User: Here are a nanobody and its target, an HTH araC/xylS-type domain-containing protein from Hydrocarboniphaga effusa.

Target: MNRLDGDPGASVAASRRASGTSLRMLEARAFIEAHFTHPITPTRIARHVGLATPLLNREFQRAFGESPRQVLMNCRMRAAHDRLADGTPTTEVALQVGYHSDRTFAADYRKWLSAAQ

Starting nanobody: QVQLQESGGGLVQAGGSLRLSCAASGTIFDEYVDGWYRQAPGKQREWVAGITDLGRTGYADFVKGRFTISRDNAKNTVFLQMNSLKPEDTAVYYCNRGDLGSPSGRLPWGKGTQVTVSS

The predicted pose of the binder on its target:
């Protein structure tokens, strides 16, 4: 359906769904952004907002275009990027953003940088 | 506001052991990392080890399994057990706490505790 066709029913339905889902999805995103240094999982996030995990994953992807795991990793990588720019050693940064392995952190960070380019 | 105080330094022969303490007082918040750092004369401060509020640990490469960081929550104290000490470990050791929201959230550096390892 082309948006310019003036189908107000489809537009209203999309708005209503986005509004209702967006409140729980905004809470889910805020939870990730507040706790990304801890080992949170999609199941823990779903529990926080009172949804089954598959429903969280589906609605979160619809609301933000990213999975909960992708948002978590992006939070960690943005924080890591800022700390590395300040001269903090890589091993210390990995610990600070929720990694227990330097190797895994370095691999994820390198991948994240490539995608951001 | 959290305050940290270092203790436990001293003079020890190479191969010996010391246990450093970092006592925390004041209001404690979630999602922090306590760290041990050291600075030898004429050198930059370097990170030694860290422990998160949930107990996850990390170490600088030069530690090579010789040091262990731990925390006693009942005493609000972080420890650095240093074994197999070498003369190059000689430095003033500092503990500090950082949060992830801001580098300016790091506490001021304390006086530290001197560790001297003789050959």
């Amino acid at each position: 359906m082309n948006r310019l066709d003036g189908d107000p029913g489809a537009s209203v339905a999309a708005s209503r769904r986005a509004s209702g889902t967006s409140l729980r999805m905004l809470e889910a995103r805020a939870f990730i952004e507040a706790h990304f240094t801890h080992p949170i999982t999609p199941t823990r996030i779903a529990r926080h907002v009172g949804l089954a995990t598959p429903l969280l994953n589906r609605e979160f992807q619809r609301a933000f275009g990213e999975s909960p795991r992708q948002v978590l990793m992006n939070c960690r990588m943005r924080a890591a990027h800022d700390r590395l720019a300040d001269g903090t050693p890589t091993t210390e940064v990995a610990l600070q953003v929720g990694y227990h392995s330097d190797r895994t952190f370095a691999a994820d960070y390198r991948k994240w940088l490539s995608a951001a380019q | 506001q959290v305050q940290l105080q270092e203790s436990g330094g001293g003079l020890v022969q190479a191969g010996g052991s010391l246990r450093l303490s970092c006592a925390a007082s004041g209001t404690i918040f979630d999602e922090y990392v306590d760290g041990w750092y050291r600075q030898a004369p004429g050198k930059q401060r370097e990170w030694v080890a860290g422990i998160t509020d949930l107990g996850r640990t990390g170490y600088a490469d030069f530690v090579k399994g010789r040091f262990t960081i731990s925390r006693d929550n009942a005493k609000n104290t972080v420890f650095l057990q240093m074994n197999s000490l070498k003369p190059e470990d000689t430095a003033v050791y500092y503990c500090n706490r950082g949060d992830l929201g801001s580098p300016s959230g790091r506490l001021p550096w304390g006086k530290g505790t001197q560790v001297t390892v003789s050959s």

How does the nanobody sit?

Model: The structures and binding effects here are all computed and would need experiments to confirm them. Numbering runs sequentially along each chain, with no antibody scheme.

At a target loop, CDR1's E31 hydrogen-bonds to H35 and T37, while CDR2's D53 and L54 meet H38. Along a target helix, the binder's framework Y37 hydrogen-bonds to E92, W47 lies against T91 and E92, T52 and R56 cover L95, and V33 meets Q96. CDR3's L100 spans target T37 and Q96.

User: What does the first trial do, with E to F at position 31 and G to R at position 98?

Model: Besides its hydrogen bonds, E31 rests against target H35 and H38; G98 has no stable contact. Predicted binding is much stronger, and this becomes the working design. F31 lies against target A34, H35 and H38. R98 reaches target R83 despite their like charges, and binder R106 loses its salt bridge to target E92. The ring may suit the histidines, but neither mutation is tested alone.

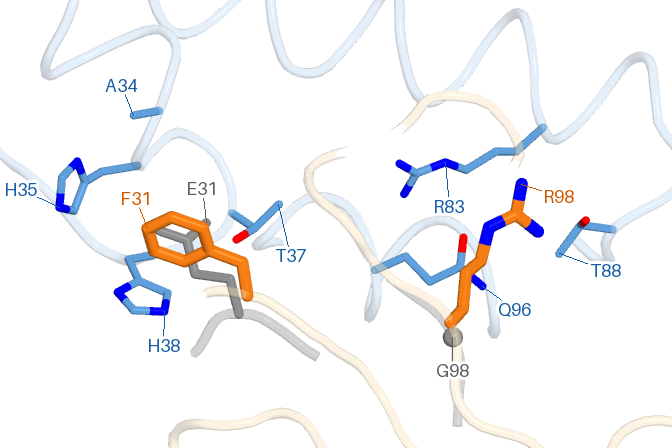
E to F at position 31 and G to R at position 98 near target A34, H35, H38 and R83, with old side chains gray, new ones orange and target residues blue. In every panel, a dashed line is a polar contact in that particular model; the description keeps to bonds found in a majority of the models.

User: And G to M at position 58?

Model: G58, in CDR2, only grazes target L95. The mutation is computed to be favorable and joins the working design. M58 settles against target T91, A94, L95, H100 and S101, probably filling space that glycine leaves empty. Binder V33 also gains contact with L95 as R56 gives it up.

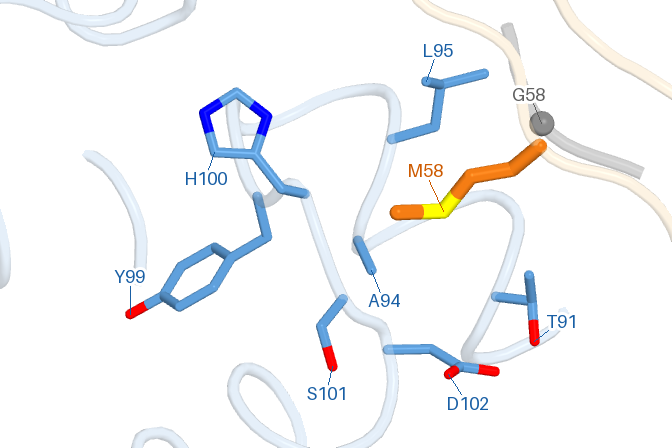
G to M at position 58, with target T91, A94, L95, H100 and S101.

User: What about S to G at position 102?

Model: This CDR3 serine has no lasting target contact. Predicted binding is essentially unchanged, so the working design stands. Glycine makes no contact either.

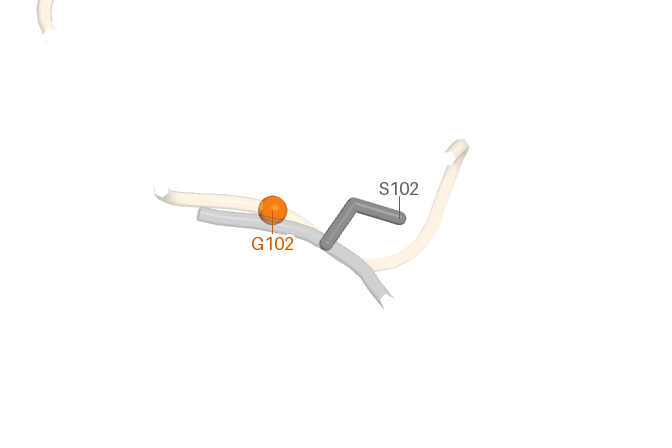
S to G at position 102, with no target residue close enough to draw.

User: D to T at position 53, with T to S at position 57?

Model: D53 hydrogen-bonds to target H38, and T57 brushes target L95. The pair is computed to be strongly unfavorable and is dropped. No reliable bound structure emerges. Losing the aspartate's hydrogen bond is a plausible cause, though the mutations aren't separated.

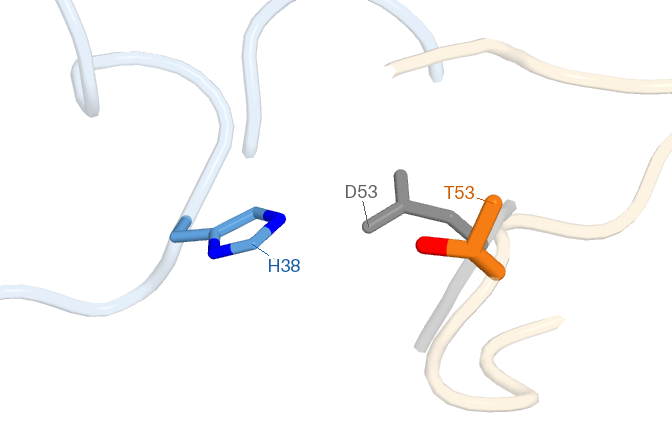
D to T at position 53, overlaid on the earlier design's pose beside target H38.

User: How does L to Y at position 100 fare?

Model: Binder L100 nestles against target T37 and Q96. With tyrosine, predicted binding is much weaker, so leucine stays. Y100 keeps both neighbors and even hydrogen-bonds to Q96's backbone, so the contacts don't explain the loss. The larger ring may fit less comfortably.

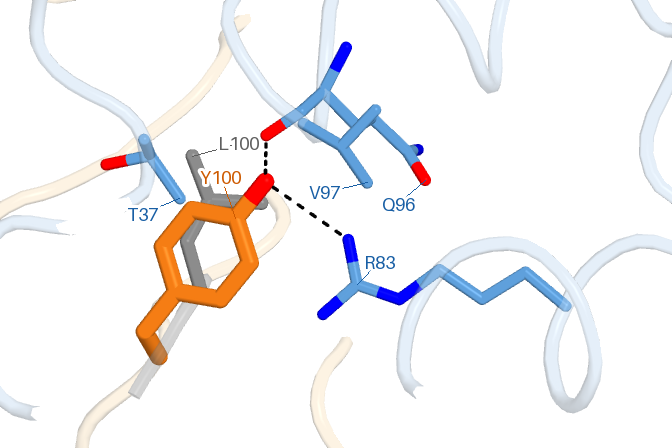
L to Y at position 100, with target T37, R83, Q96 and V97.

User: Y to F at position 59, together with S to G at position 102?

Model: Y59 skims target T91, and S102 has no steady partner. The combination is computed to be neutral and isn't kept. F59 skims T91 just as lightly, and G102 remains unengaged.

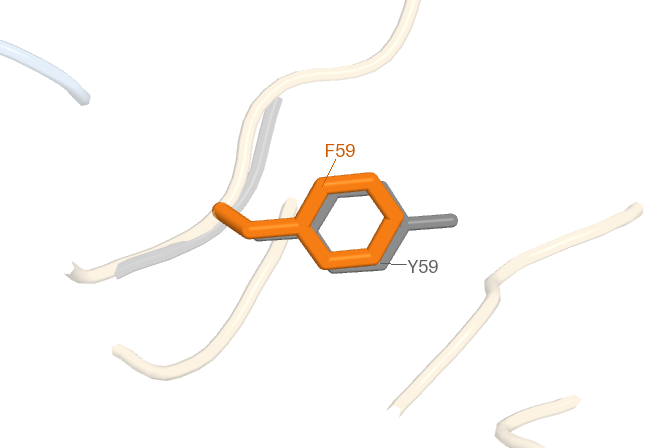
Y to F at position 59, with no target residue near enough to show.

User: What happens with F to I at position 31?

Model: F31 lies against target A34, H35 and H38. This mutation is computed to be highly unfavorable, and F31 remains. The variant has no dependable placement on the target. Hydrophobicity alone seems insufficient here: branched isoleucine offers the histidines neither a flat ring nor a hydrogen bond.

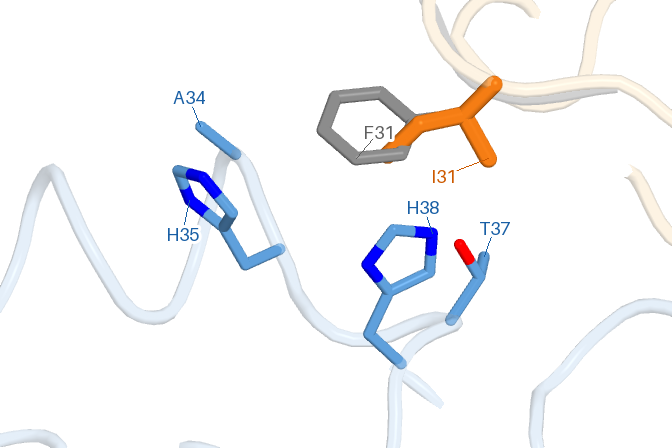
F to I at position 31, overlaid on the earlier design's pose near target A34, H35, T37 and H38.

User: And F to L at position 31, with V to N at position 33?

Model: F31 covers that same patch, while V33 touches target L95. Predicted binding is weaker, and neither mutation is retained. L31 reaches only target H38, and N33 meets target Q96 rather than L95. Either loss of nonpolar contact could be responsible.

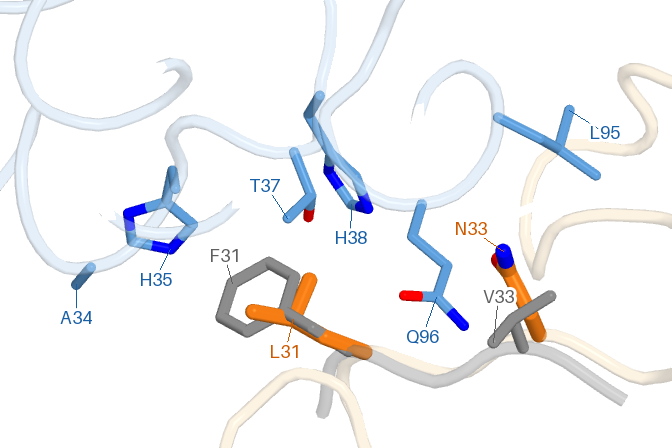
F to L at position 31 and V to N at position 33, with target A34, H35, H38, L95 and Q96.

User: L to E at position 100?

Model: The leucine bridges target T37 and Q96. Replacing it makes predicted binding far weaker, so it stays. E100 hydrogen-bonds to T37 but leaves Q96, and binder F31 loses target A34. A polar bond apparently cannot replace leucine's fit.

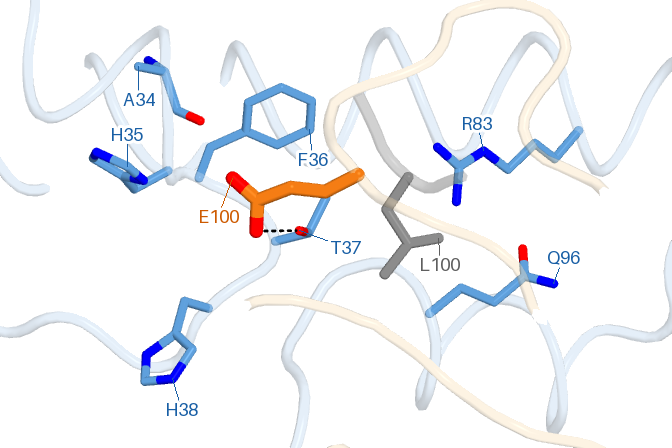
L to E at position 100, with target A34, T37, R83 and Q96.

User: What about F to T at position 31, T to W at position 52 and D to N at position 53?

Model: F31 contacts target A34, H35 and H38, T52 touches L95, and D53 bonds to H38. The set is computed to be very unfavorable and is discarded. T31 retains only H38, W52 lies against target H38 and P39, and both N53 and binder L54 lose H38. The bulky tryptophan may crowd this loop, but any of the mutations could contribute.

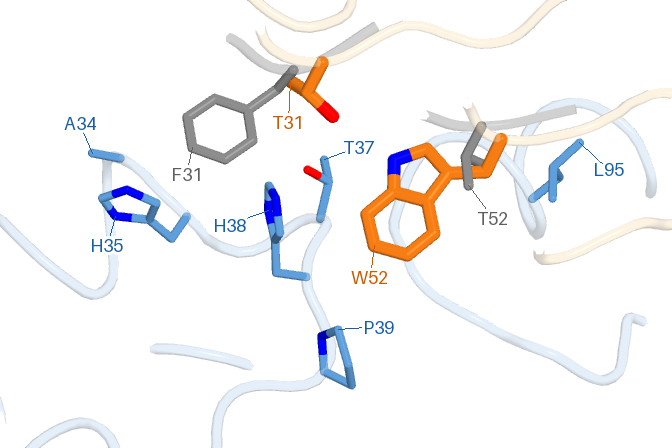
F to T at position 31 and T to W at position 52, with target H35, H38, P39 and L95.

User: And Y to F at position 59 by itself?

Model: Y59 has only a glancing contact with target T91. Predicted binding holds level, leaving the working design as it is. F59 makes the same light contact, suggesting that the hydroxyl contributes little.

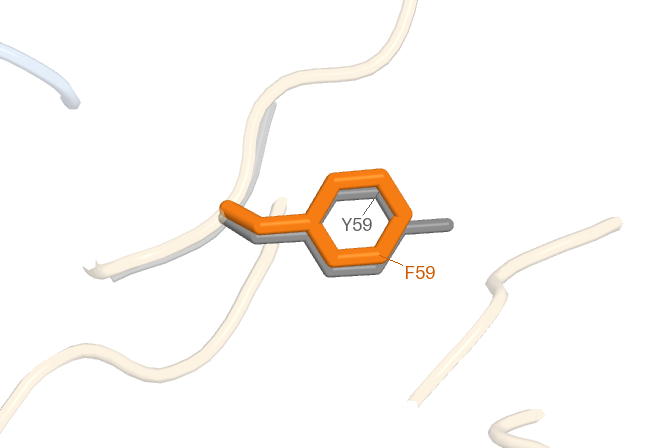
Y to F at position 59, with no target residue within drawing range.

User: How about F to E at position 31, T to N at position 52 and R to V at position 56?

Model: F31 sits against target A34, H35 and H38, T52 against L95, and R56 against target H100. Predicted binding is stronger, and all three enter the working design. The restored E31 hydrogen-bonds to H35 and T37 and touches H38. N52 keeps L95, while V56 contacts both L95 and H100. Compact, nonpolar valine may suit that surface better than arginine, though its share can't be isolated.

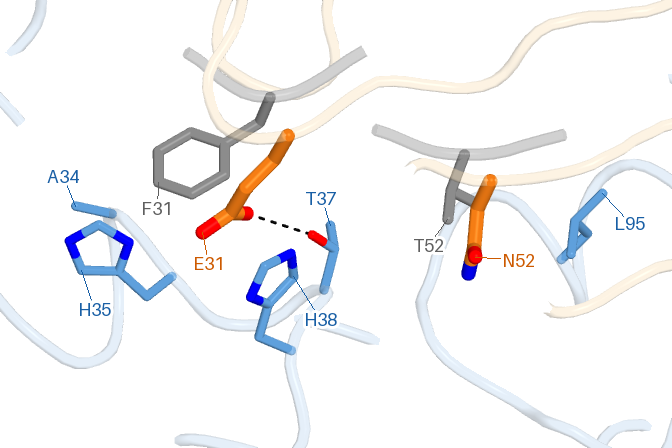
F to E at position 31 and T to N at position 52, with target H35, T37, H38 and L95.

User: D to N at position 30, D to Y at position 53 and L to S at position 100?

Model: D30 grazes target H38, D53 hydrogen-bonds to it, and L100 meets target T37 and Q96. Together they are computed to be strongly unfavorable, and none is kept. N30 has no stable contact. Y53 still bonds to H38, but binder L54 loses it. S100 keeps T37 and makes a backbone hydrogen bond with target R83, yet leaves Q96. Those lost contacts may outweigh the additions.

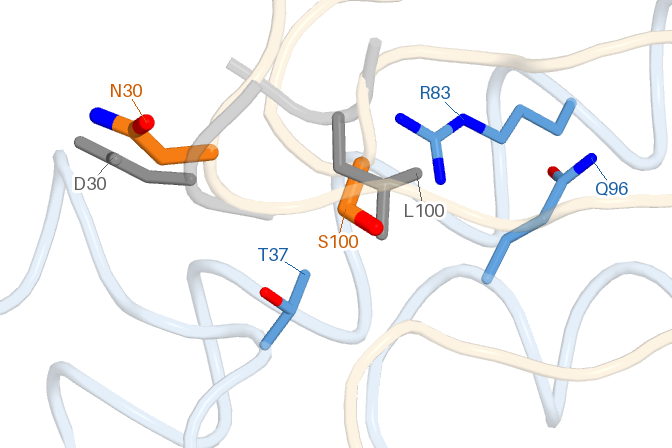
L to S at position 100 and D to N at position 30, with target T37, R83 and Q96.

User: L to D at position 54, plus R to W at position 98?

Model: L54 leans on target H38, and R98 sits near target R83. Predicted binding is much weaker, so the pair is dropped. No trustworthy complex is predicted. Removing nonpolar cover from H38 or adding bulk at position 98 could each be the cause.

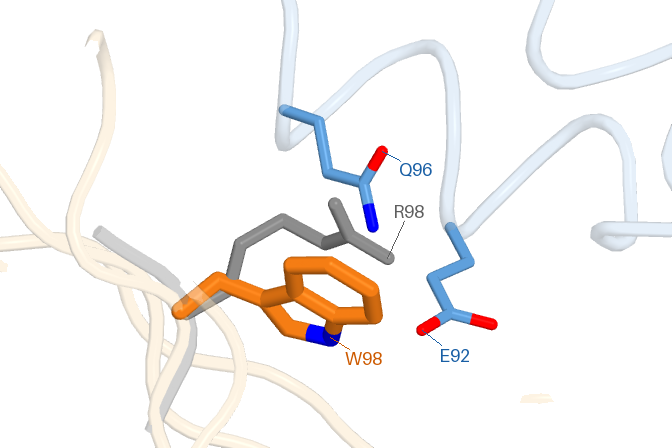
R to W at position 98, overlaid on the earlier design's pose near target E92 and Q96.

User: What of G to I at position 50 and M to L at position 58?

Model: G50 just reaches target L95, while M58 spreads across target T91, A94, L95, H100 and S101. The pair is computed to be highly unfavorable and is set aside. Its placement is uncertain. Isoleucine may lack room, or branched leucine may miss methionine's reach.

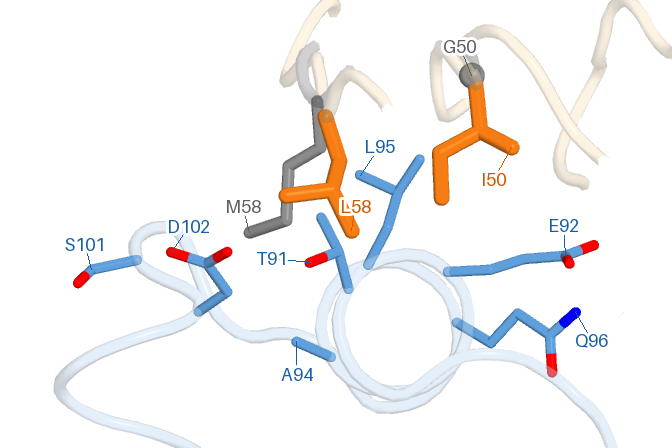
M to L at position 58 and G to I at position 50, overlaid on the earlier design's pose near target T91, A94, L95 and S101.

User: V to A at position 56, with D to E at position 99?

Model: V56 rests on target L95 and H100; D99 has no steady contact. Predicted binding is weaker, and both original residues stay. A56 only brushes those partners, and E99 finds none. The smaller side chain at position 56 is the likelier cause, though it isn't tested alone.

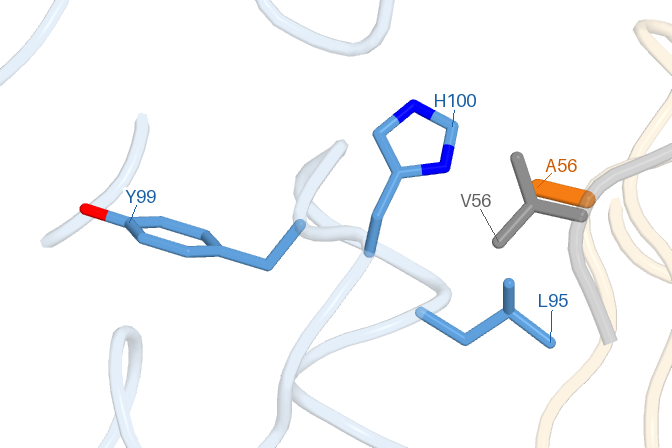
V to A at position 56, with target L95, Y99 and H100.

User: And D to L at position 53, with S to R at position 102?

Model: D53 supplies a hydrogen bond to target H38, while S102 is unengaged. This trial is computed to be very unfavorable and isn't carried forward. Neither new residue holds a contact, and binder R98 is no longer near target R83. The lost hydrogen bond is a likely factor, but arginine's added charge could also matter.

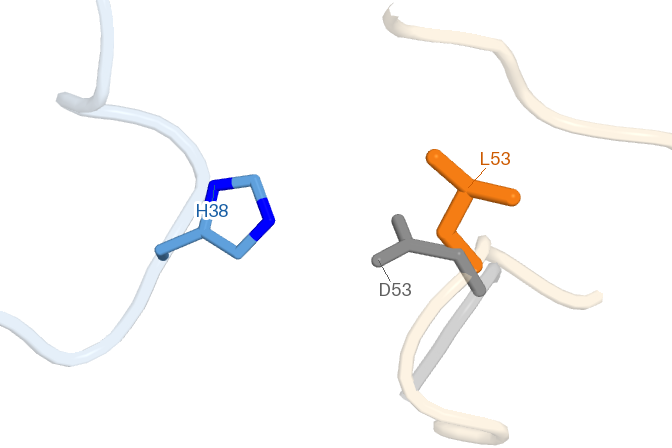
D to L at position 53, beside target H38.

User: L to D at position 100?

Model: L100 lies against target T37 and Q96. Predicted binding is weaker with aspartate, so leucine remains. D100 keeps T37 and forms a salt bridge with target R83 but loses Q96. The salt bridge may partly compensate for the lost packing.

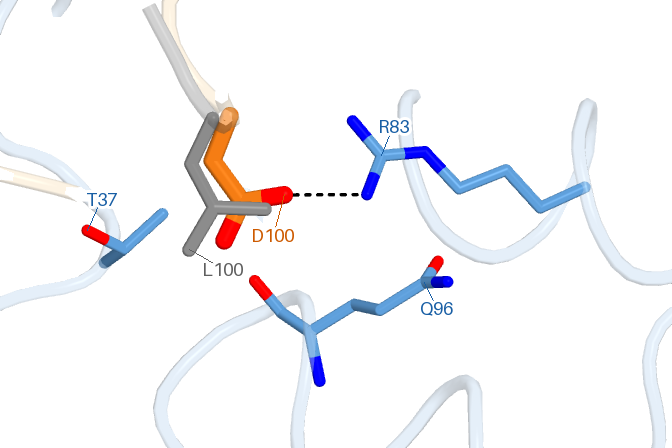
L to D at position 100, with target T37, R83 and Q96.

User: S to T at position 102?

Model: S102 has no persistent partner. The mutation is computed to be neutral, and serine stays. T102 only grazes target R83, apparently too lightly to matter.

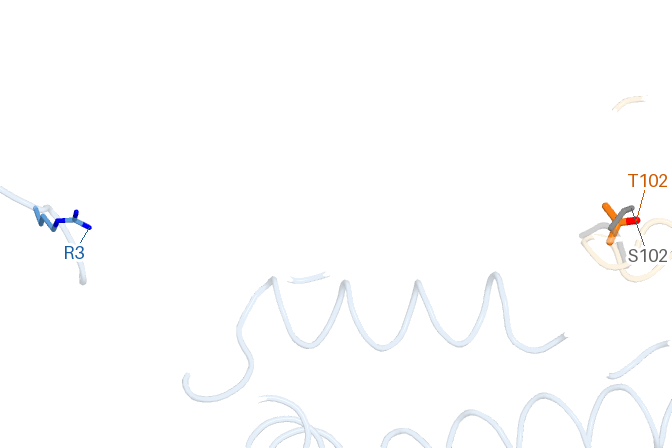
S to T at position 102, with target R3.

User: Which design is best overall, and what does this target want?

Model: The best is the working design: QVQLQESGGGLVQAGGSLRLSCAASGTIFDEYVDGWYRQAPGKQREWVAGINDLGVTMYADFVKGRFTISRDNAKNTVFLQMNSLKPEDTAVYYCNRRDLGSPSGRLPWGKGTQVTVSS

It differs from the start by N52, V56, M58 and R98. Its predicted binding is much stronger, and its interface is modelled with confidence.

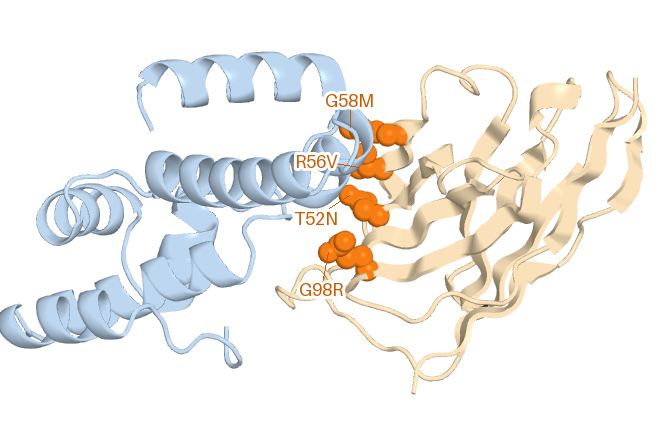
The whole final complex, target pale blue and binder pale orange, with side chains that differ from the start as orange spheres.

The predictions favor nonpolar cover around target L95. Binder M58 has the clearest individual support, and V56 appears useful beside it. Framework Y37 and W47 hold target T91 and E92, though neither is varied.

At the target's histidine loop, they favor glutamate's hydrogen bonds or phenylalanine's ring at binder position 31, with D53 and L54 against H38. Every trial replacing D53 is computed to be strongly unfavorable, although each includes other mutations. Between target T37 and Q96, leucine at binder position 100 outperforms the aromatic and acidic alternatives. N52 and R98 are carried along without being tested alone, and the conservative changes at positions 59 and 102 make little difference.

The predictions argue against isoleucine at position 31, against disturbing the contacts around target H38, and against trading well-fitted nonpolar contact for an extra hydrogen bond or salt bridge.